Student: The target is a TF-B3 domain-containing protein from Camelineae: MVDTELYPDKPFDADSPWNILITLTPSDIGLSNMITFPKEIVENKMLPFLPDNFIGYLDFFDFDTEVVTTLTVKEDADGNFQFHGWSMVLQRKNYKTGDIIGFWSDAYNSRFNFQLLMIA

The starting nanobody, numbered sequentially, is: QVQLQESGGGSVQAGGSLRLSCVASGSTYPLVIMDWYRQAPGKQRELVAGIPMLGNTNYGDFVKGRFTISRDNAKNTVYLQMDSLKPEDTAVYYCAAMVVVGKADSADYWGHGTQVTVSS

Modelled complex:
């Protein structure tokens, strides 16, 4: 048996529901009407769960308000993803720069779920 | 680096209770999420419970109300109260903690585990 001391700081977070953690920036909570996800997060933790015929819309379920919001996906020049329509979420809940939101896929319901995890 | 130390494991008869504790030290970042995982011989590690800084918790389906996760942020400590224990709960239980650096860079830390043995 492998001793846990032989598993240095490598994560075993594949089964954790909050496997996408985003720190909100001023842009994410301002008037831009979008939240931006870094390219690496999108490629590694979101794209594998999207349907083969993905057409640029994605449902997000807010565990804190129990509301679904459909966001429009756009890729920027650097390969980051912008999720447009985010102001609808901001109207229902006040966030601040530095707050951390956890996201996770829900393939059964064909959506991503999210929840506020930490206040700055 | 963050160090996690579990305690409270041991042997108990079916129907009994145990309370696990995990103390975190050495973190320069807030511990956004603290989790309990378990691994039985010959099985994959599985999430038992997770608790973010803000109190919405998550439990593995097998828990079915028998376990309760809680945390004391002043002591950087997470607890797992395990009631109505079954032989199927026999496993090594691991504490894990997650921090976020910058926009979306997360790091996970793991404890060494504590053995829980439930006899019929």
């Amino acid at each position: 048996m492998v001793d846990t001391e032989l598993y240095p700081d490598k994560p075993f977070d594949a089964d954790s529901p909050w496997n996408i953690l985003i720190t909100l920036t001023p842009s994410d909570i301002g008037l831009s009407n979008m939240i931006t996800f870094p390219k690496e997060i999108v490629e590694n933790k979101m794209l594998p769960f999207l349907p083969d015929n993905f057409i640029g819309y994605l449902d997000f379920f807010d565990f804190d308000t129990e509301v679904v919001t459909t966001l429009t996906v756009k890729e920027d020049a650097d390969g980051n993803f912008q999720f447009h329509g985010w102001s609808m979420v901001l109207q229902r809940k006040n966030y601040k720069t530095g707050d951390i939101i956890g996201f996770w896929s829900d393939a059964y319901n064909s959506r991503f779920n999210f929840q506020l995890l930490m206040i700055a | 680096q963050v160090q996690l130390q579990e305690s409270g494991g041991g042997s108990v008869q079916a129907g009994g209770s145990l309370r696990l504790s995990c103390v975190a030290s050495g973190s320069t970042y807030p511990l956004v999420i603290m989790d309990w995982y378990r691994q039985a011989p010959g099985k994959q590690r599985e999430l038992v419970a997770g608790i973010p800084m803000l109190g919405n918790t998550n439990y593995g389906d097998f828990v079915k109300g028998r376990f309760t996760i809680s945390r004391d942020n002043a002591k950087n400590t997470v607890y797992l109260q395990m009631d109505s224990l079954k032989p199927e709960d026999t496993a090594v239980y691991y504490c894990a903690a997650m921090v976020v650096v910058g926009k979306a860079d997360s790091a996970d830390y793991w404890g060494h585990g504590t053995q829980v043995t439930v006899s019929s």

Tutor: Every structure and effect here comes from computational prediction, not measurement.

Student: The first round is Y109P, at a CDR3 position with no steady target contact. What happens?

Tutor: It ranks far worse, and no reliable binding pose emerges. Lost contacts can't explain that, but proline restricts the backbone and may distort the base of CDR3.

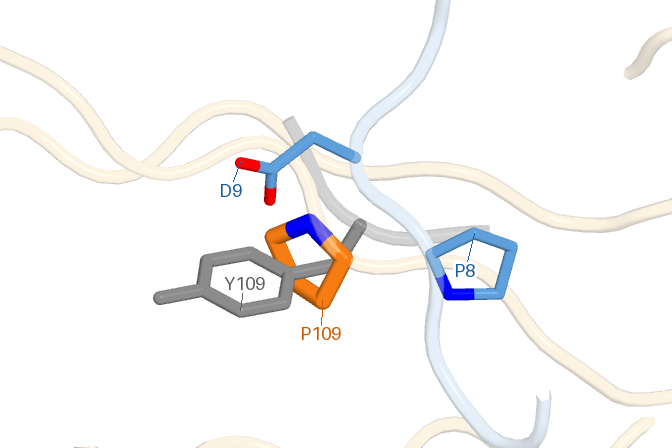
Y109P near target P8 and D9, with the old side chain gray, the new one orange and target residues blue. Only one of the repeated predictions is pictured each time, with dashes for its possible hydrogen bonds; a bond that most other predictions lack is treated as absent in the text.

Student: What about I33G in CDR1? The isoleucine rests against the target's W18, L21 and L117.

Tutor: It is predicted to be severely damaging, leaving the nanobody's placement uncertain. Glycine has no side chain, so it probably leaves a hollow against that hydrophobic patch.

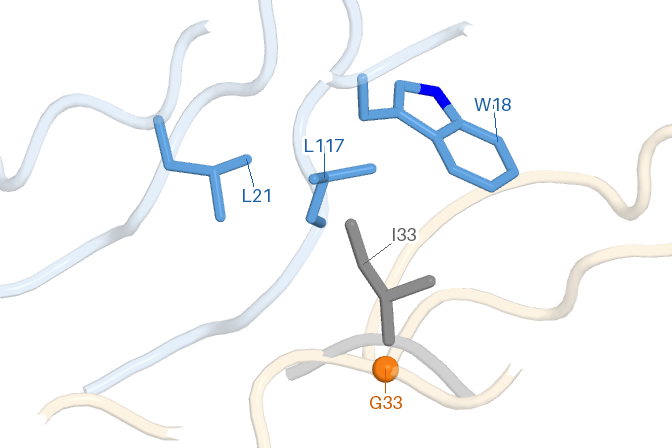
I33G laid onto the earlier pose, with target W18, L21 and L117.

Student: Next come N58F and S106D. In CDR2, N58 touches the target's P17 and W18, while S106 in CDR3 grazes its L21.

Tutor: The pair ranks better and becomes the baseline. F58 meets the same two rings, which suit a nonpolar neighbor, and D106 forms a salt bridge with target K45. Either or both could explain the gain.

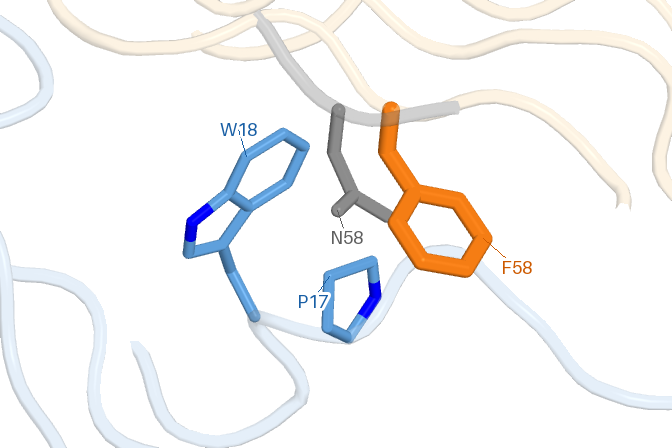
N58F beside target P17 and W18.

Student: And V100M with K103Y, in CDR3? V100 touches the target's L21 and I100. K103 lies against its I22, T25 and P38, hydrogen-bonds to T23 and T36, and pairs with D28.

Tutor: Predicted binding is sharply reduced. M100 keeps its partners and Y103 retains most, but the salt bridge to D28 disappears. Binder V32 also loses target M118, and binder G102 its bond to T23. Losing the positive charge is a plausible cause, though methionine may contribute.

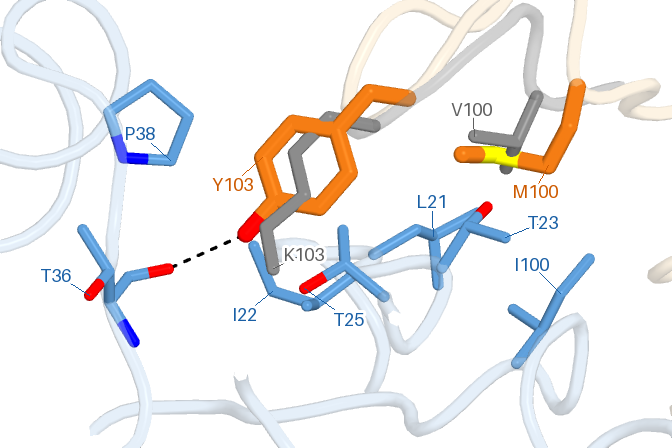
K103Y and V100M among target L21, I22, T23, T25, T36, P38 and I100.

Student: How does M53N fare? This CDR2 methionine touches target M118 and makes a backbone hydrogen bond with target L117.

Tutor: It ranks higher, so it joins the baseline. N53 still touches M118, and binder N56 now packs against target Q115, although the bond to L117 is absent from this model. The contacts don't clearly explain the improvement.

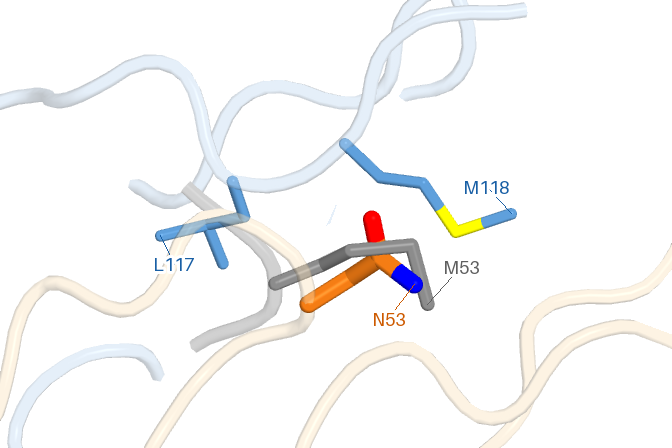
M53N beside target L117 and M118.

Student: Now V32R and N56R. V32 in CDR1 sits against the target's I100, L117 and M118, and N56 in CDR2 against its Q115.

Tutor: Together they rank much lower, with no dependable pose. A long, charged arginine probably fits poorly among the hydrophobic neighbors of position 32, but either mutation could be responsible.

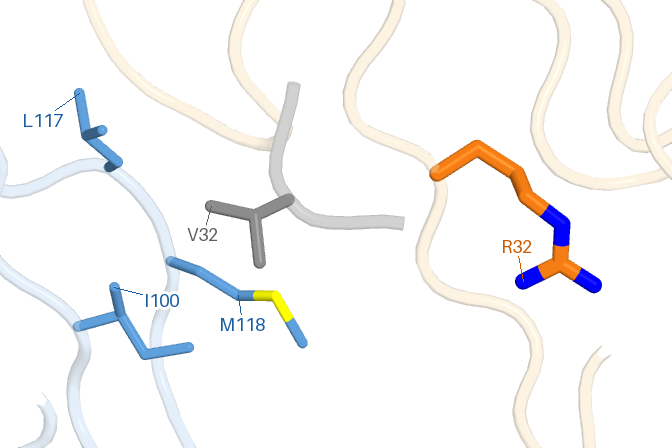
V32R laid onto the earlier pose, with target I100, L117 and M118.

Student: What of L31I with P52A? L31 in CDR1 only brushes target M118, whereas P52 in CDR2 contacts target W18 and L117.

Tutor: They are predicted to boost binding, and both carry forward. I31 and A52 keep the same partners, while target W18 gains contact with binder N56 and loses it with F58. Alanine may let CDR2 settle differently, though its effect isn't separated from that of L31I.

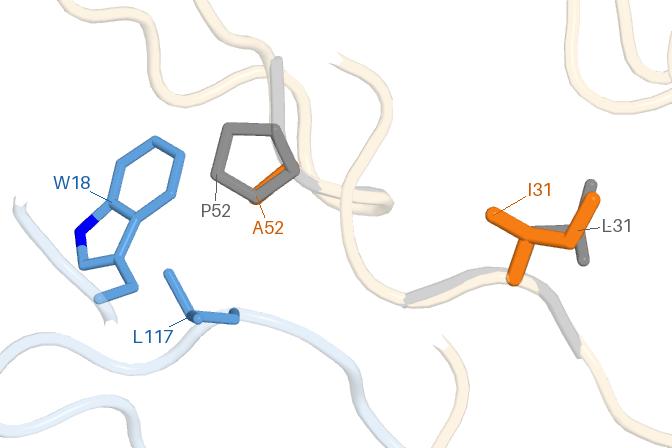
P52A and L31I, with target W18 and L117.

Student: This round combines K103R and D108E in CDR3. K103 has its salt bridge to target D28 and the surrounding contacts, and D108 has no regular partner.

Tutor: Predicted binding is essentially unchanged, so the baseline stays. R103 preserves the salt bridge and the bonds to target T23 and T36, though it and binder A104 lose target P38. E108 finds no partner. Keeping the positive charge seems to suit this site.

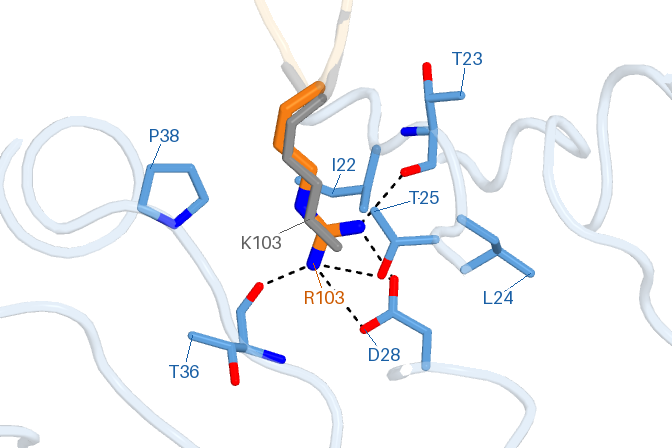
K103R with target I22, T23, T25, D28, T36 and P38.

Student: Suppose K103R, again replacing the lysine paired with D28, comes with A107Y? That CDR3 alanine has no lasting target contact.

Tutor: The combination is predicted to be tolerated, without a gain. Arginine again holds D28 while the P38 contacts go. Y107 engages nothing steadily, which may be why its bulk matters little.

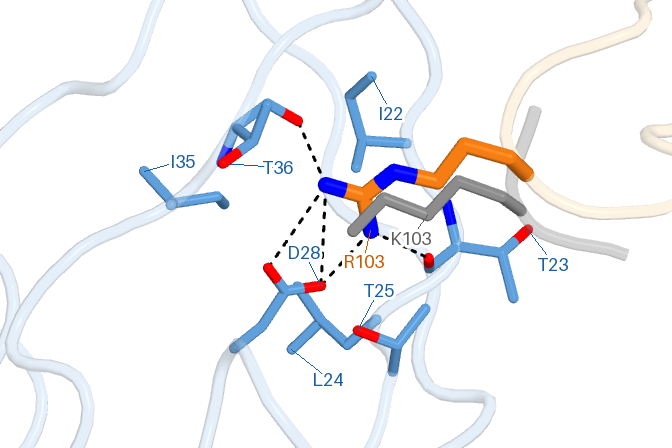
K103R with target I22, T23, T25, D28 and T36.

Student: And M98I with D108E? M98 in CDR3 leans on target L21, while D108 is unengaged.

Tutor: That ranks about level with the baseline and isn't kept. I98 only skims L21, and E108 reaches target L6. Either these contacts matter little or the changes offset each other.

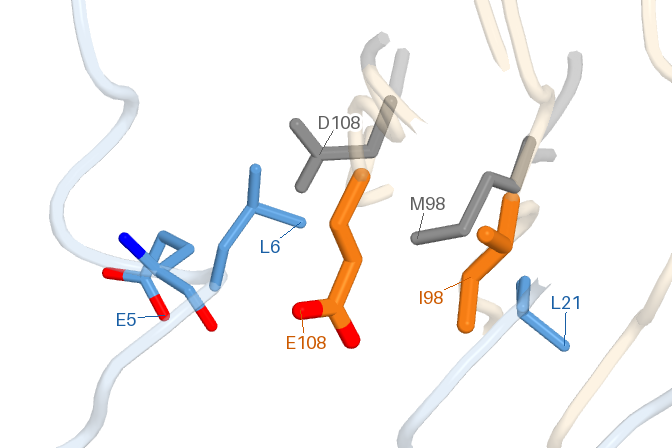
D108E and M98I, with target E5, L6 and L21.

Student: Next are N56T and F58L. N56 now touches the target's W18 and Q115 and hydrogen-bonds to its L116 backbone. F58 rests on target P17.

Tutor: These are predicted to diminish binding. L58 touches P17 and W18, but T56 keeps only W18. Threonine may be too short to make asparagine's hydrogen bond, and losing the aromatic ring at 58 could also count.

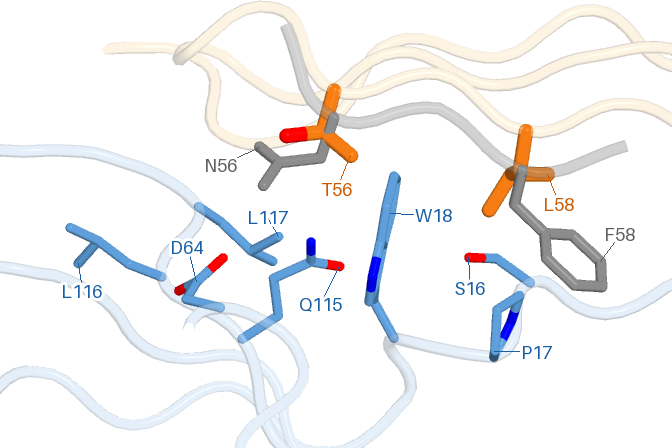
N56T and F58L near target P17, W18, Q115 and L116.

Student: What if A107Y and D108E go together? Neither original residue holds on to the target.

Tutor: The ranking hardly moves, and the baseline stands. Neither replacement makes a steady contact, so this stretch of CDR3 appears peripheral.

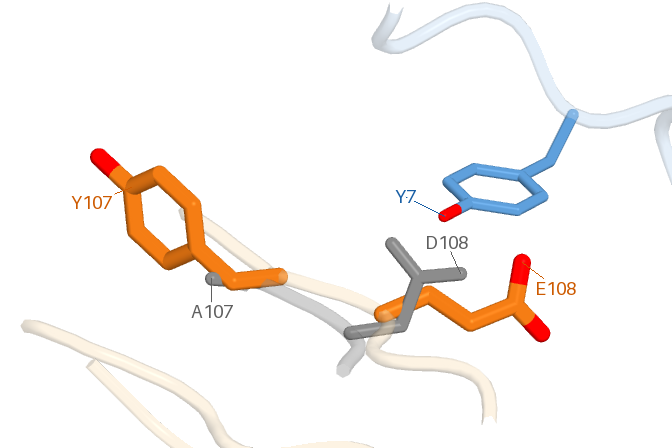
D108E and A107Y near target Y7.

Student: How about G102S? The backbone of this CDR3 glycine hydrogen-bonds to target T23.

Tutor: It ranks worse. S102 loses the bond and only grazes T23, and neighboring K103 loses target I22. Glycine probably permits a backbone shape that brings the loop close to this target strand.

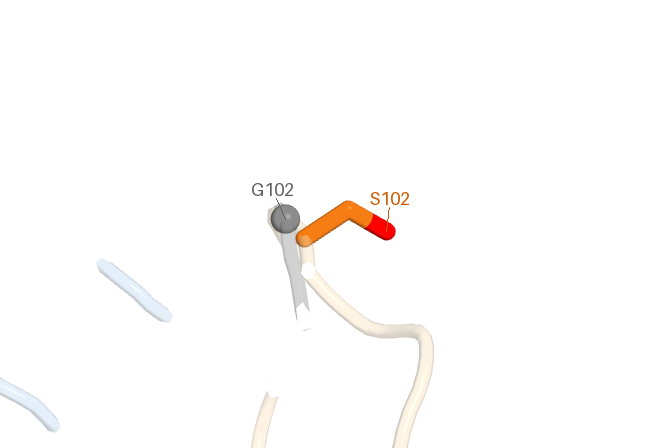
Close-up of G102S.

Student: Then there are I31R and V32I. I31 lightly touches target M118, and V32 nestles against target I100, L117 and M118.

Tutor: Predicted binding is reduced. I32 keeps all three partners and R31 has no steady one, but the pose shifts and binder V100 loses target I100. The extra bulk at 32 may nudge the nanobody aside, though arginine could contribute.

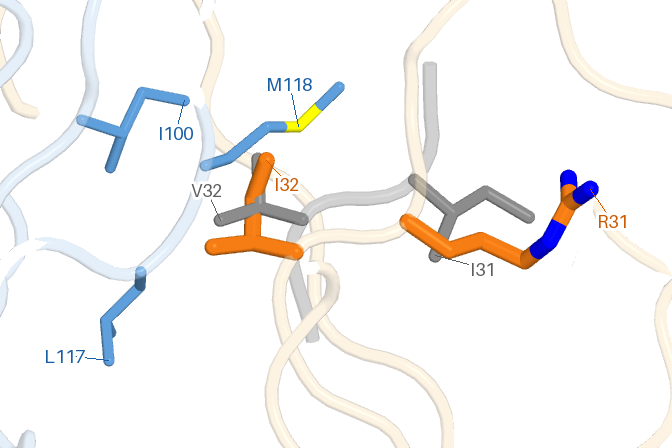
V32I and I31R, with target I100, L117 and M118.

Student: And V32A with L54M? V32 has those same three partners. L54 in CDR2 lies along target L116 through I119, with a backbone bond to L117.

Tutor: This pair ranks lower. M54 retains leucine's contacts and binder N56 picks up L117, but A32 loses L117 and scarcely reaches I100 and M118. An underfilled site at 32 is the likelier cause, although it isn't isolated.

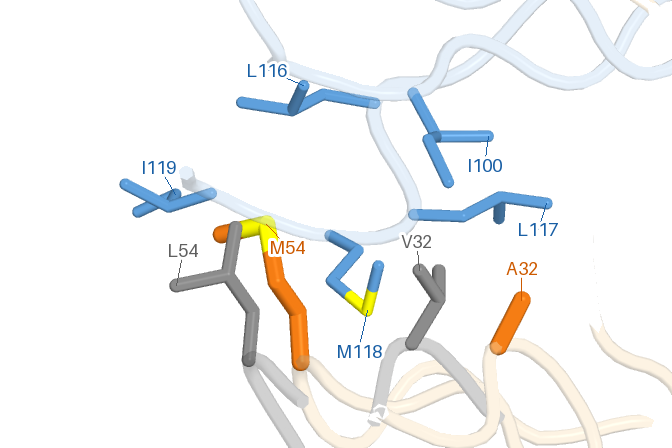
L54M and V32A, with target I100 and L116 through I119.

Student: What does D108E do alone, given that the aspartate has no consistent target contact?

Tutor: It is predicted to be tolerated but brings no benefit, so D108 stays. Glutamate keeps the charge and likewise has no steady partner, which fits the neutral outcome.

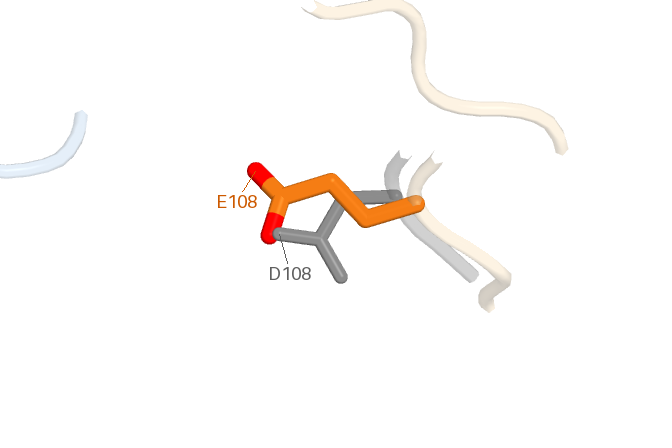
Close-up of D108E.

Student: Now A52K and N56R. A52 touches the target's W18 and L117, and N56 meets its W18, Q115 and L116 backbone.

Tutor: They are predicted to be highly damaging, and no convincing pose remains. Lysine would put bulk and charge against hydrophobic residues. However, both designs containing N56R lose their pose, so arginine is also suspect.

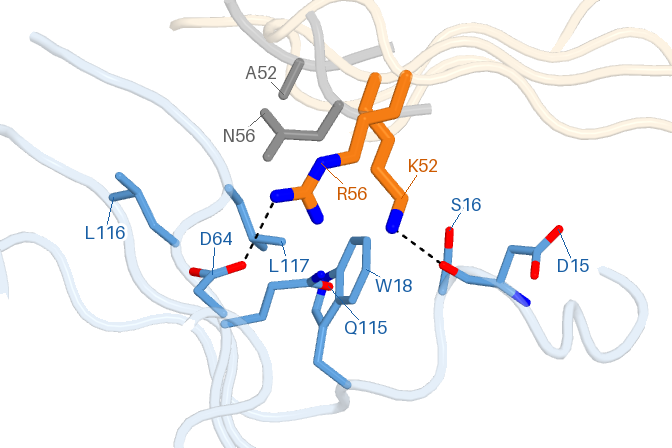
N56R and A52K near target D15, W18, Q115, L116 and L117.

Student: What about V32I with A52L? Both original residues touch target L117, with V32 also on I100 and M118, and A52 on W18.

Tutor: The design ranks far worse and can't be placed with confidence. Both replacements are hydrophobic, so crowding is the likely problem. The earlier V32I design kept a pose, which casts suspicion on leucine at 52 or on the combination.

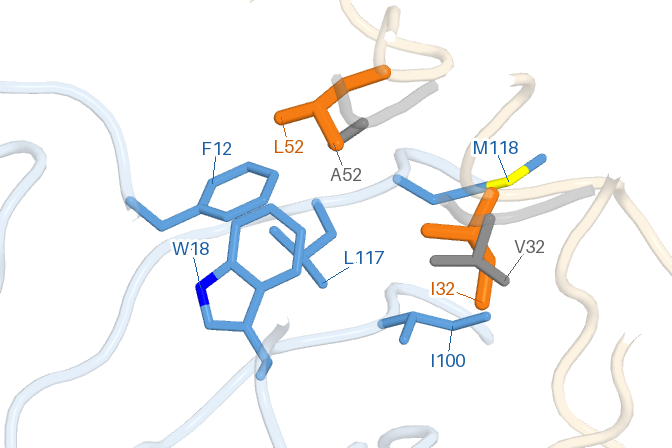
V32I and A52L near target F12, W18, I100, L117 and M118.

Student: Which design comes out best overall?

Tutor: The baseline carrying L31I, P52A, M53N, N58F and S106D. It ranks far better than the start and has a confidently predicted interface, in which N53 does make the backbone bond to target L117.

Its sequence is: QVQLQESGGGSVQAGGSLRLSCVASGSTYPIVIMDWYRQAPGKQRELVAGIANLGNTFYGDFVKGRFTISRDNAKNTVYLQMDSLKPEDTAVYYCAAMVVVGKADDADYWGHGTQVTVSS

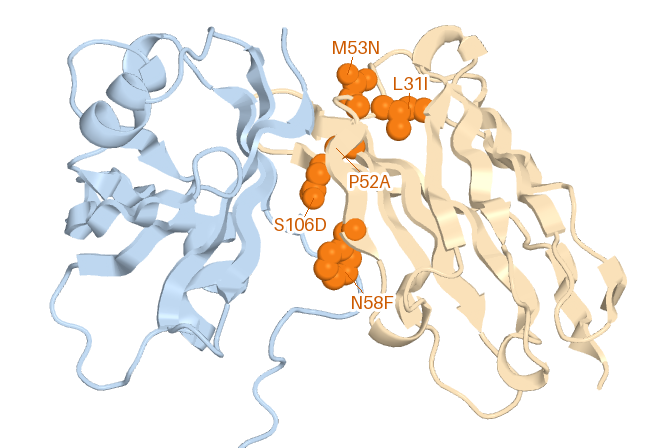
The final complex, with the target pale blue, the binder pale orange and side chains that differ from the start as orange spheres.

Student: So what does this target want from a binder?

Tutor: The predictions favor closely fitted nonpolar side chains against the target's W18, L21, I100, L117 and M118. On the binder, that means isoleucine at 33, valine at 32 and 100, and a small residue such as alanine at 52. Binder N53 and L54 make backbone bonds to target L117, N56 offers a compact polar group to the L116 backbone, and F58 covers P17.

In CDR3, they favor glycine at 102 beside target T23 and lysine or arginine at 103 facing target D28. An acidic residue at 106 can pair with target K45. Binder positions 98, 107 and 108 accept the replacements tried, without gain.

The predictions argue against glycine at 33, serine at 102 and proline at 109. Less certainly, because those mutations come in pairs, they also discourage resizing 32, putting bulky or charged residues at 52, replacing N56 and removing the positive charge at 103.